A histidine at the end of a helix marked this site on an N-acetyltransferase from Actinomycetes, and every heavy-chain CDR of the starting antibody Fv reached it. All structures and binding effects here were predicted by computation, not measured at the bench.

The target sequence: MKSDAKVTDAPGARRYEAHVEGRLAGFATYIRTPEMVAFLHTEVDPEFEGRGVGSSLARHALDEARERGQSVLAACPFIAGWIAHHPEYEDLEYRPRSAVSD

The starting Fv, numbered sequentially along each chain: VH: EVQLVQSGAEVKKPGESLKISCKGSGYTFFANVIGWVRQMPGKGLEWMGDIFLDESVTTYSEKFKVQVTISADKSISTAYLQWSSLKASDTAMYYCARVIYISSSGGYGYLDYWGQGTLVTVSS VL: DIVMTQTPLSLSVTPGQPASISCRSSQSVVNILGNTLLHWYLQKPGQSPQLLIYKASNRASGVPDRFSGSGSGTDFTLKISRVEAEDVGVYYCSQGLQKPATFGQGTKVEIK

The two are predicted to dock like this:
Amino acid sequence: MKSDAKVTDAPGARRYEAHVEGRLAGFATYIRTPEMVAFLHTEVDPEFEGRGVGSSLARHALDEARERGQSVLAACPFIAGWIAHHPEYEDLEYRPRSAVSD
Amino acid sequence: EVQLVQSGAEVKKPGESLKISCKGSGYTFFANVIGWVRQMPGKGLEWMGDIFLDESVTTYSEKFKVQVTISADKSISTAYLQWSSLKASDTAMYYCARVIYISSSGGYGYLDYWGQGTLVTVSS
Amino acid sequence: DIVMTQTPLSLSVTPGQPASISCRSSQSVVNILGNTLLHWYLQKPGQSPQLLIYKASNRASGVPDRFSGSGSGTDFTLKISRVEAEDVGVYYCSQGLQKPATFGQGTKVEIK
Repeated sequence: MKSDAKVTDAPGARRYEAHVEGRLAGFATYIRTPEMVAFLHTEVDPEFEGRGVGSSLARHALDEARERGQSVLAACPFIAGWIAHHPEYEDLEYRPRSAVSD
Repeated sequence: EVQLVQSGAEVKKPGESLKISCKGSGYTFFANVIGWVRQMPGKGLEWMGDIFLDESVTTYSEKFKVQVTISADKSISTAYLQWSSLKASDTAMYYCARVIYISSSGGYGYLDYWGQGTLVTVSS
Repeated sequence: DIVMTQTPLSLSVTPGQPASISCRSSQSVVNILGNTLLHWYLQKPGQSPQLLIYKASNRASGVPDRFSGSGSGTDFTLKISRVEAEDVGVYYCSQGLQKPATFGQGTKVEIK
């Protein structure tokens, strides 16, 4: 199902924003470095539930991270769950260089 | 306050179909994942599968994927667990729960809020 | 599937005394980011399960501080510093590293 949300990056607010018919319907906050982006919190306005707002935020943000060559740390549960249900985005997840350092 | 309210107890015969429900309130239901857990009489807990509600994308335990269907109606903030043909061995308590994912490759998380349970009894 | 093994399976405790439950996983439940995906649930008599501890040591909202979790890798412990009558029920550990999520057999805690 296609969402009617338009997603844009608002770097001054450190968040992606989703607008539906010109109104802010949701956002995903982040911290970004040249190498990665960490998504911290995702919120969807209850008035816009059921319209694919959260999924549009996740898809757009992760597509943009891929275009920038950034890895993704999904600290917020929504984006973590979204990735878990969209395996084609798993390659973006942040991986420490020393994954076997125990 | 987060609540998951399940449909009432069911008494059924083998071969009958059944669809039980789990309705969420007090949070943005569509931005969440609902899991289903079975508890057979006198037994422990078994994860059956979950559904990402915003897009109705499901995952199943291999044990259950041919036995049940998990679905949702996001217009009414409701997830479902459904059997096309019940067996006596389906007699159990069924819980829905909100799943909180923790960032990891292919991982899962934990179940922070649980519904009250739906007792399904299947007997001749 | 990751197998979760609890000991003991049953525990009778005098009120006010400590209790300790062990949980062992068949493989590490630590993800590549270092998060320990080991969780504890309590199912009180006649109730649905409730989250007690997530990520090995974090208490869920509303859980009293007499409950604590510890451990790493494959060996984990839930401790109740002073058991109260309301703590009666079955305690389950669970791993959330892989699907399917799996649970221990449960430990029934009773007051003697």

That histidine was the target's H85. The first variant made two substitutions near it in CDR-H2, heavy-chain E55D and T59D. The glutamate had packed against target S55, hydrogen-bonded to W82 and H86, and formed a salt bridge with R59, while the threonine had grazed H85. Predicted affinity rose, and both substitutions were kept. Heavy-chain D55 traded the salt bridge for an added hydrogen bond to target S55, and D59 brushed target A84 and H85. The shorter acid may have fitted better, though the two effects were not separated.

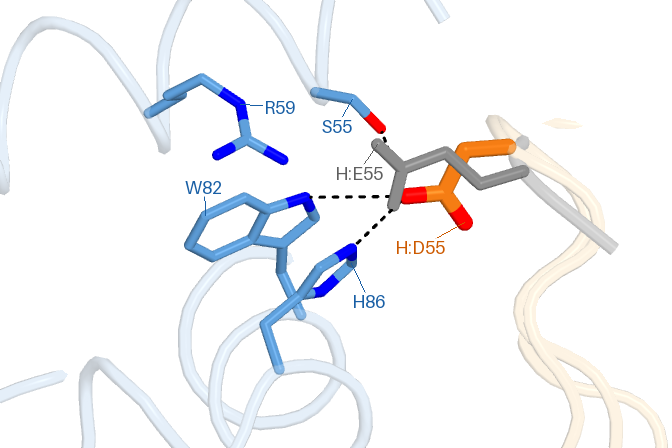
Heavy-chain E55D, with the old side chain gray, the new one orange, and target S55, R59, W82 and H86 blue. Each close-up shows one of several predicted models, with close polar atoms joined by dashes; the text follows the consensus of the predictions, so the two can differ.

The next variant combined heavy-chain Y101T in CDR-H3 with light-chain L33W in CDR-L1. The tyrosine had lain across target A80, G81, A84 and H85, and the leucine against Y94 and P96. This was a far poorer predicted binder. It could not be placed reliably on the target, so no contacts could explain the loss.

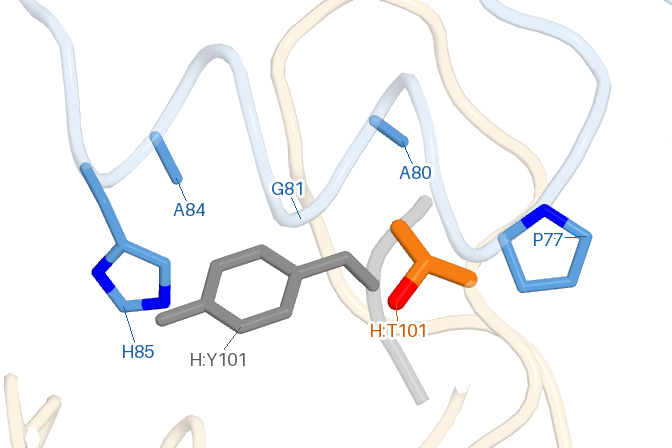
Heavy-chain Y101T beside target P77, A80, G81, A84 and H85.

Heavy-chain F52H changed a CDR-H2 ring nestled against target F78, G81, W82 and H85. The modelled interaction became much weaker. Histidine touched the same residues, although heavy-chain A31 and S103 lost their packing against target F78 and A74, respectively. This largely aromatic patch probably preferred the larger, less polar phenyl ring.

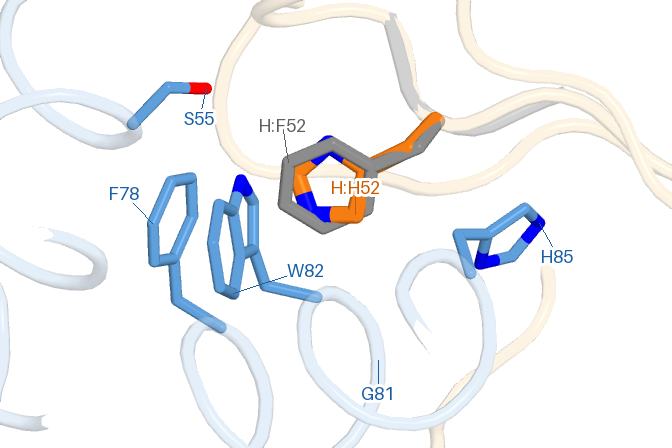
Heavy-chain F52H among target S55, F78, G81, W82 and H85.

Next door, heavy-chain I51L replaced a residue that only skimmed target H85. It came out ahead in the prediction and was carried forward. Leucine was just as peripheral, but heavy-chain D54 gained packing against target G54, while heavy-chain A31 eased away from target F78. The benefit may have come from a shift in the loop.

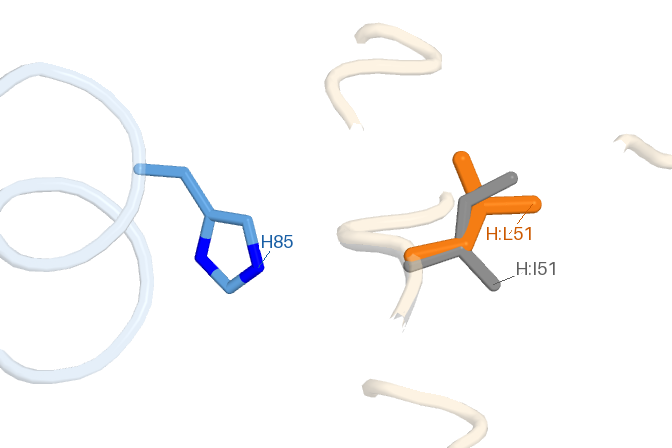
Heavy-chain I51L near target H85.

In CDR-H1, heavy-chain F30A removed a ring resting on target E49 and G50. Predicted affinity was about level with the best design so far, and phenylalanine stayed. Alanine hardly reached either residue, but heavy-chain D54 and S104 gained hydrogen bonds to the target backbone, perhaps offsetting the lost packing.

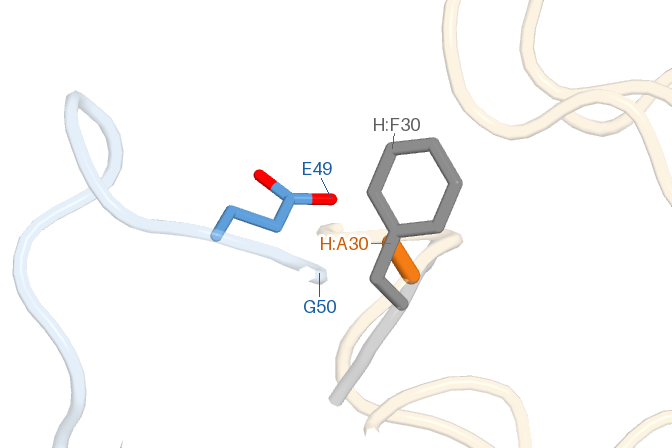
Heavy-chain F30A beside target E49 and G50.

Heavy-chain Y101V and S103Y came together in CDR-H3. The tyrosine had covered the target helix from A80 to H85, and the serine had lightly touched A74, A80 and E93. The modelled interface deteriorated sharply. The new tyrosine hydrogen-bonded to the backbone of target V72 and Y94 and packed against L73, A74 and E93, but valine covered only A80 and G81. The added contacts apparently could not make up for reduced coverage of the helix.

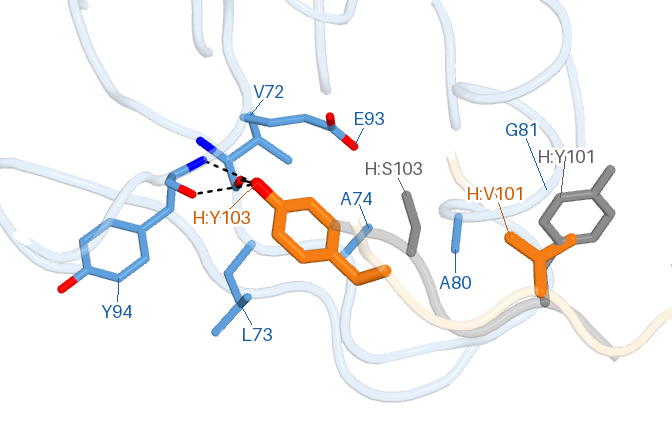
Heavy-chain Y101V and S103Y with target V72, L73, A74, A80, G81, E93 and Y94.

Farther along CDR-H3, heavy-chain G106R put a side chain where glycine had brushed target E90 and E93. The modelled interaction was essentially unchanged, and glycine was retained. Arginine formed a salt bridge with target E90, but may have paid about as much in lost hydration and mobility as it earned.

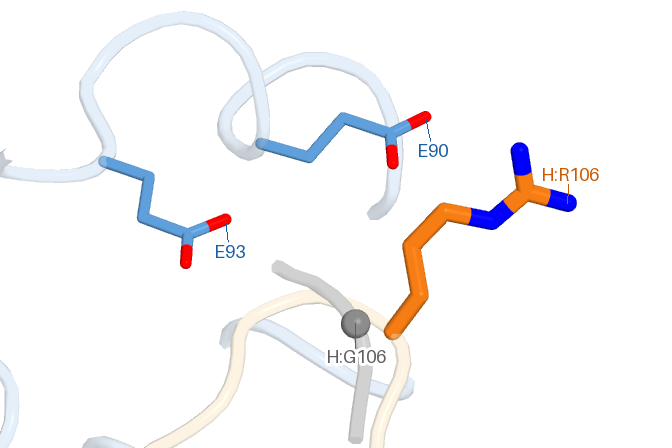
Heavy-chain G106R near target E90 and E93.

Heavy-chain F52N again replaced the ring against target F78, G81, W82 and H85. Predicted affinity fell steeply. Asparagine packed only against H85. Together with the histidine variant, this suggested that the position needed a broad, nonpolar surface.

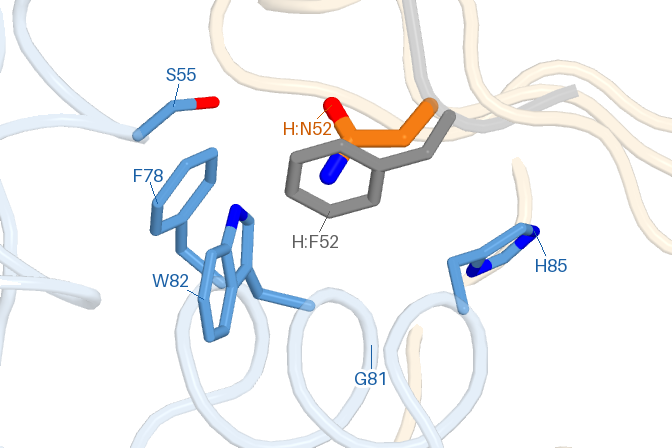
Heavy-chain F52N among target S55, F78, G81, W82 and H85.

Another variant paired heavy-chain A31G in CDR-H1 with the reversal D55E. Alanine had made glancing contact with target F78, and aspartate had hydrogen-bonded to S55, W82 and H86. The pair came out far behind in the prediction. Glycine still grazed F78, while glutamate regained the salt bridge to target R59 and lost the hydrogen bond to S55. A looser CDR-H1, an overlong acid, or both could have been responsible.

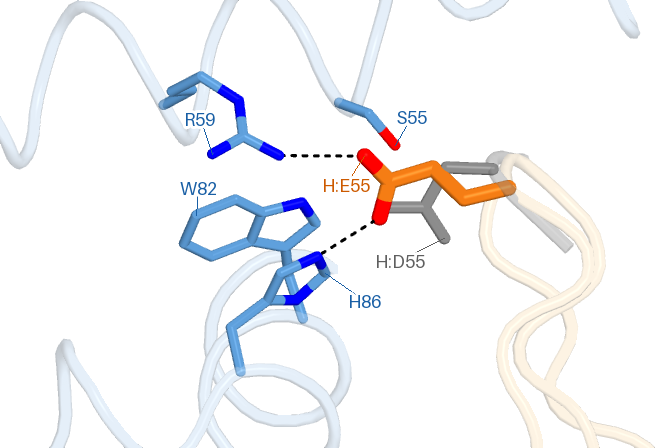
Heavy-chain D55E with target S55, R59, W82 and H86.

Heavy-chain T28R and Y101L changed a CDR-H1 threonine lying against target E49 and the tyrosine spanning A80, G81, A84 and H85. The result was a much poorer predicted binder. Arginine made a salt bridge with target E49 and a hydrogen bond to the V44 backbone, but leucine packed only against G81. Lost helix coverage was again a plausible cause, though arginine's effect was not isolated.

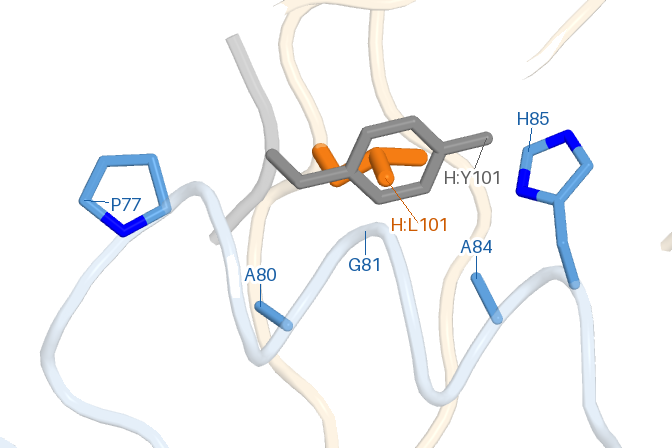
Heavy-chain Y101L beside target P77, A80, G81, A84 and H85.

Heavy-chain Y101F removed just the hydroxyl from the ring on that helix. The modelled interaction weakened. Phenylalanine kept the same packing partners, while the loop's backbone hydrogen bonds shifted: heavy-chain S105 let go of target E93, and heavy-chain S104 engaged target A74. The hydroxyl had shown no hydrogen bond to the target, so it may have helped by positioning the loop.

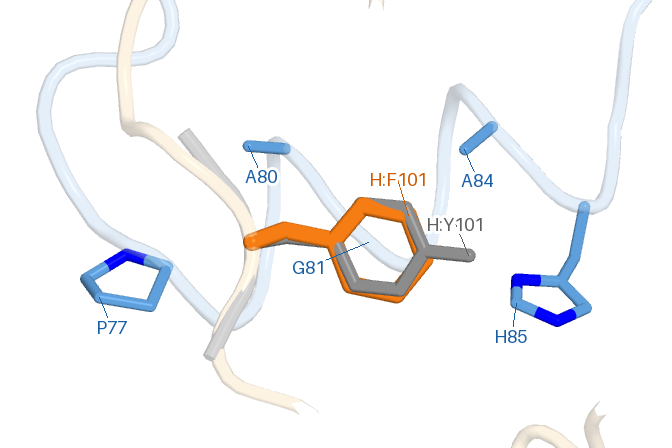
Heavy-chain Y101F beside target P77, A80, G81, A84 and H85.

Heavy-chain V57R and S103D introduced charges into CDR-H2 and CDR-H3. Valine had rested against target H85 and H86, and serine had skirted A74, A80 and E93. Predicted affinity dropped markedly. Arginine hydrogen-bonded to target H86 and the H85 backbone and formed a salt bridge with E88, but also approached the positive R59. Aspartate made only faint contact, and CDR-H1 lost its packing against target E49 and G50. Charge repulsion and that loss may both have contributed.

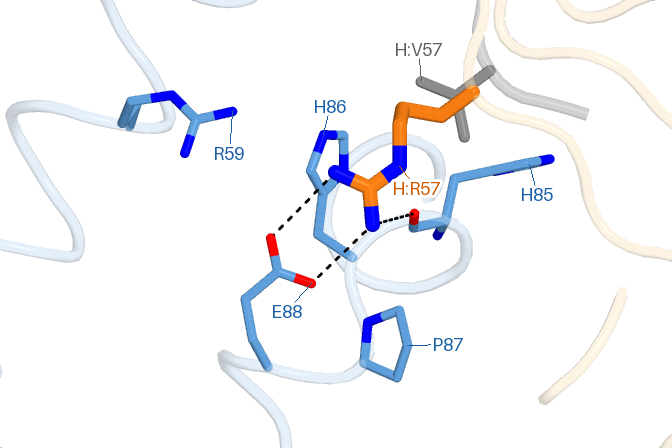
Heavy-chain V57R with target R59, H85, H86, P87 and E88.

Heavy-chain A31G then appeared alone, deleting the methyl group at the edge of target F78. It came out behind in the prediction. Glycine stayed in light contact, but neighbouring heavy-chain F30 no longer packed against target E49 and G50, consistent with a more flexible loop. The setback was smaller than with D55E included, which argued for aspartate at heavy-chain position 55.

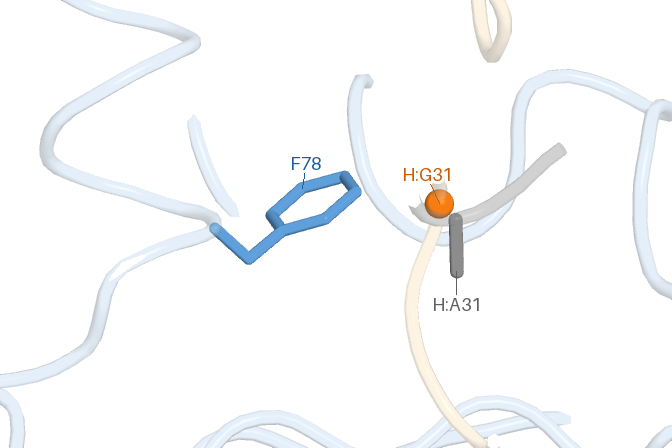
Heavy-chain A31G near target F78.

Heavy-chain Y101L was also tried by itself, replacing the ring over target A80, G81, A84 and H85. The modelled interface deteriorated severely. No dependable bound arrangement emerged. Leucine alone thus sufficed for a large loss, suggesting that hydrophobicity could not stand in for tyrosine's flat shape and reach.

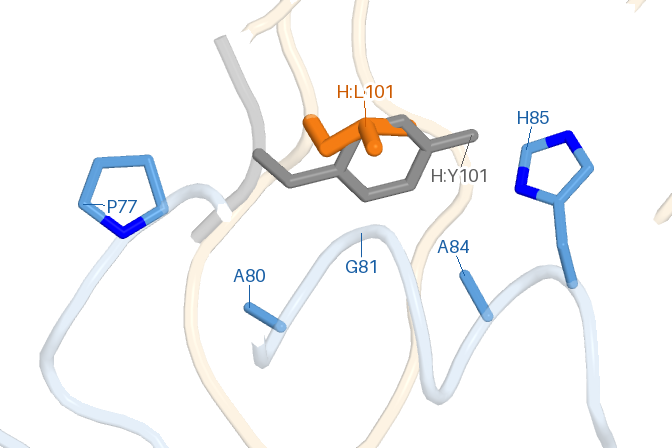
Heavy-chain Y101L with target P77, A80, G81, A84 and H85.

Heavy-chain Y108S shrank a CDR-H3 residue that had no consistent contact with the target. This variant was a better predicted binder, and the substitution was kept. Serine made no lasting contact either. Elsewhere, heavy-chain D54 gained a hydrogen bond to the backbone of target G54, and light-chain I32 lost packing against target P96. These changes did not clearly explain the gain, which was presumably indirect.

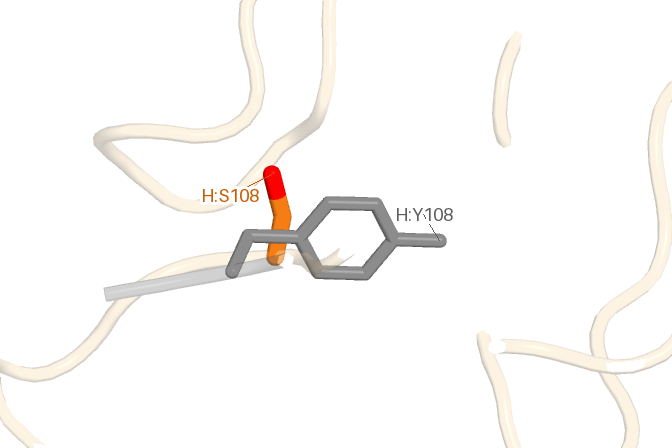
Heavy-chain Y108S, with no target residue near enough to be drawn.

That variant was the best design overall. Carrying heavy-chain I51L, E55D, T59D and Y108S, it came out far ahead of the start in the prediction, with a confidently modelled interface.

Its sequence: VH: EVQLVQSGAEVKKPGESLKISCKGSGYTFFANVIGWVRQMPGKGLEWMGDLFLDDSVTDYSEKFKVQVTISADKSISTAYLQWSSLKASDTAMYYCARVIYISSSGGSGYLDYWGQGTLVTVSS VL: DIVMTQTPLSLSVTPGQPASISCRSSQSVVNILGNTLLHWYLQKPGQSPQLLIYKASNRASGVPDRFSGSGSGTDFTLKISRVEAEDVGVYYCSQGLQKPATFGQGTKVEIK

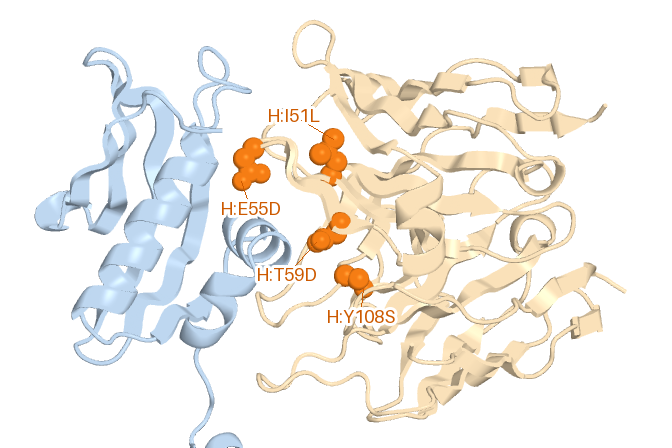
The final complex, with the target pale blue, the binder pale orange, and side chains that differ from the start as orange spheres.

What, then, did this target want? The predictions favored aromatic rings against the helix bearing target H85: heavy-chain F52 on F78, G81, W82 and H85, and heavy-chain Y101, hydroxyl included, across A80, G81, A84 and H85. Small alanines and glycine likely left room there for flat rings. They also favored a short acid at heavy-chain position 55, hydrogen-bonding to target S55, W82 and H86. Heavy-chain D50 and D54 supplied further hydrogen bonds, and light-chain I32 and L33 packed around the target's Y94 to A99 stretch, though none was varied alone.

The predictions went against smaller or more polar replacements at heavy-chain position 52, any tested departure from tyrosine at 101, and glycine at 31, and they cast doubt on placing a positive charge beside target R59. No variant that added a salt bridge raised predicted affinity. Those that did raise it preserved both rings and adjusted the loops around them.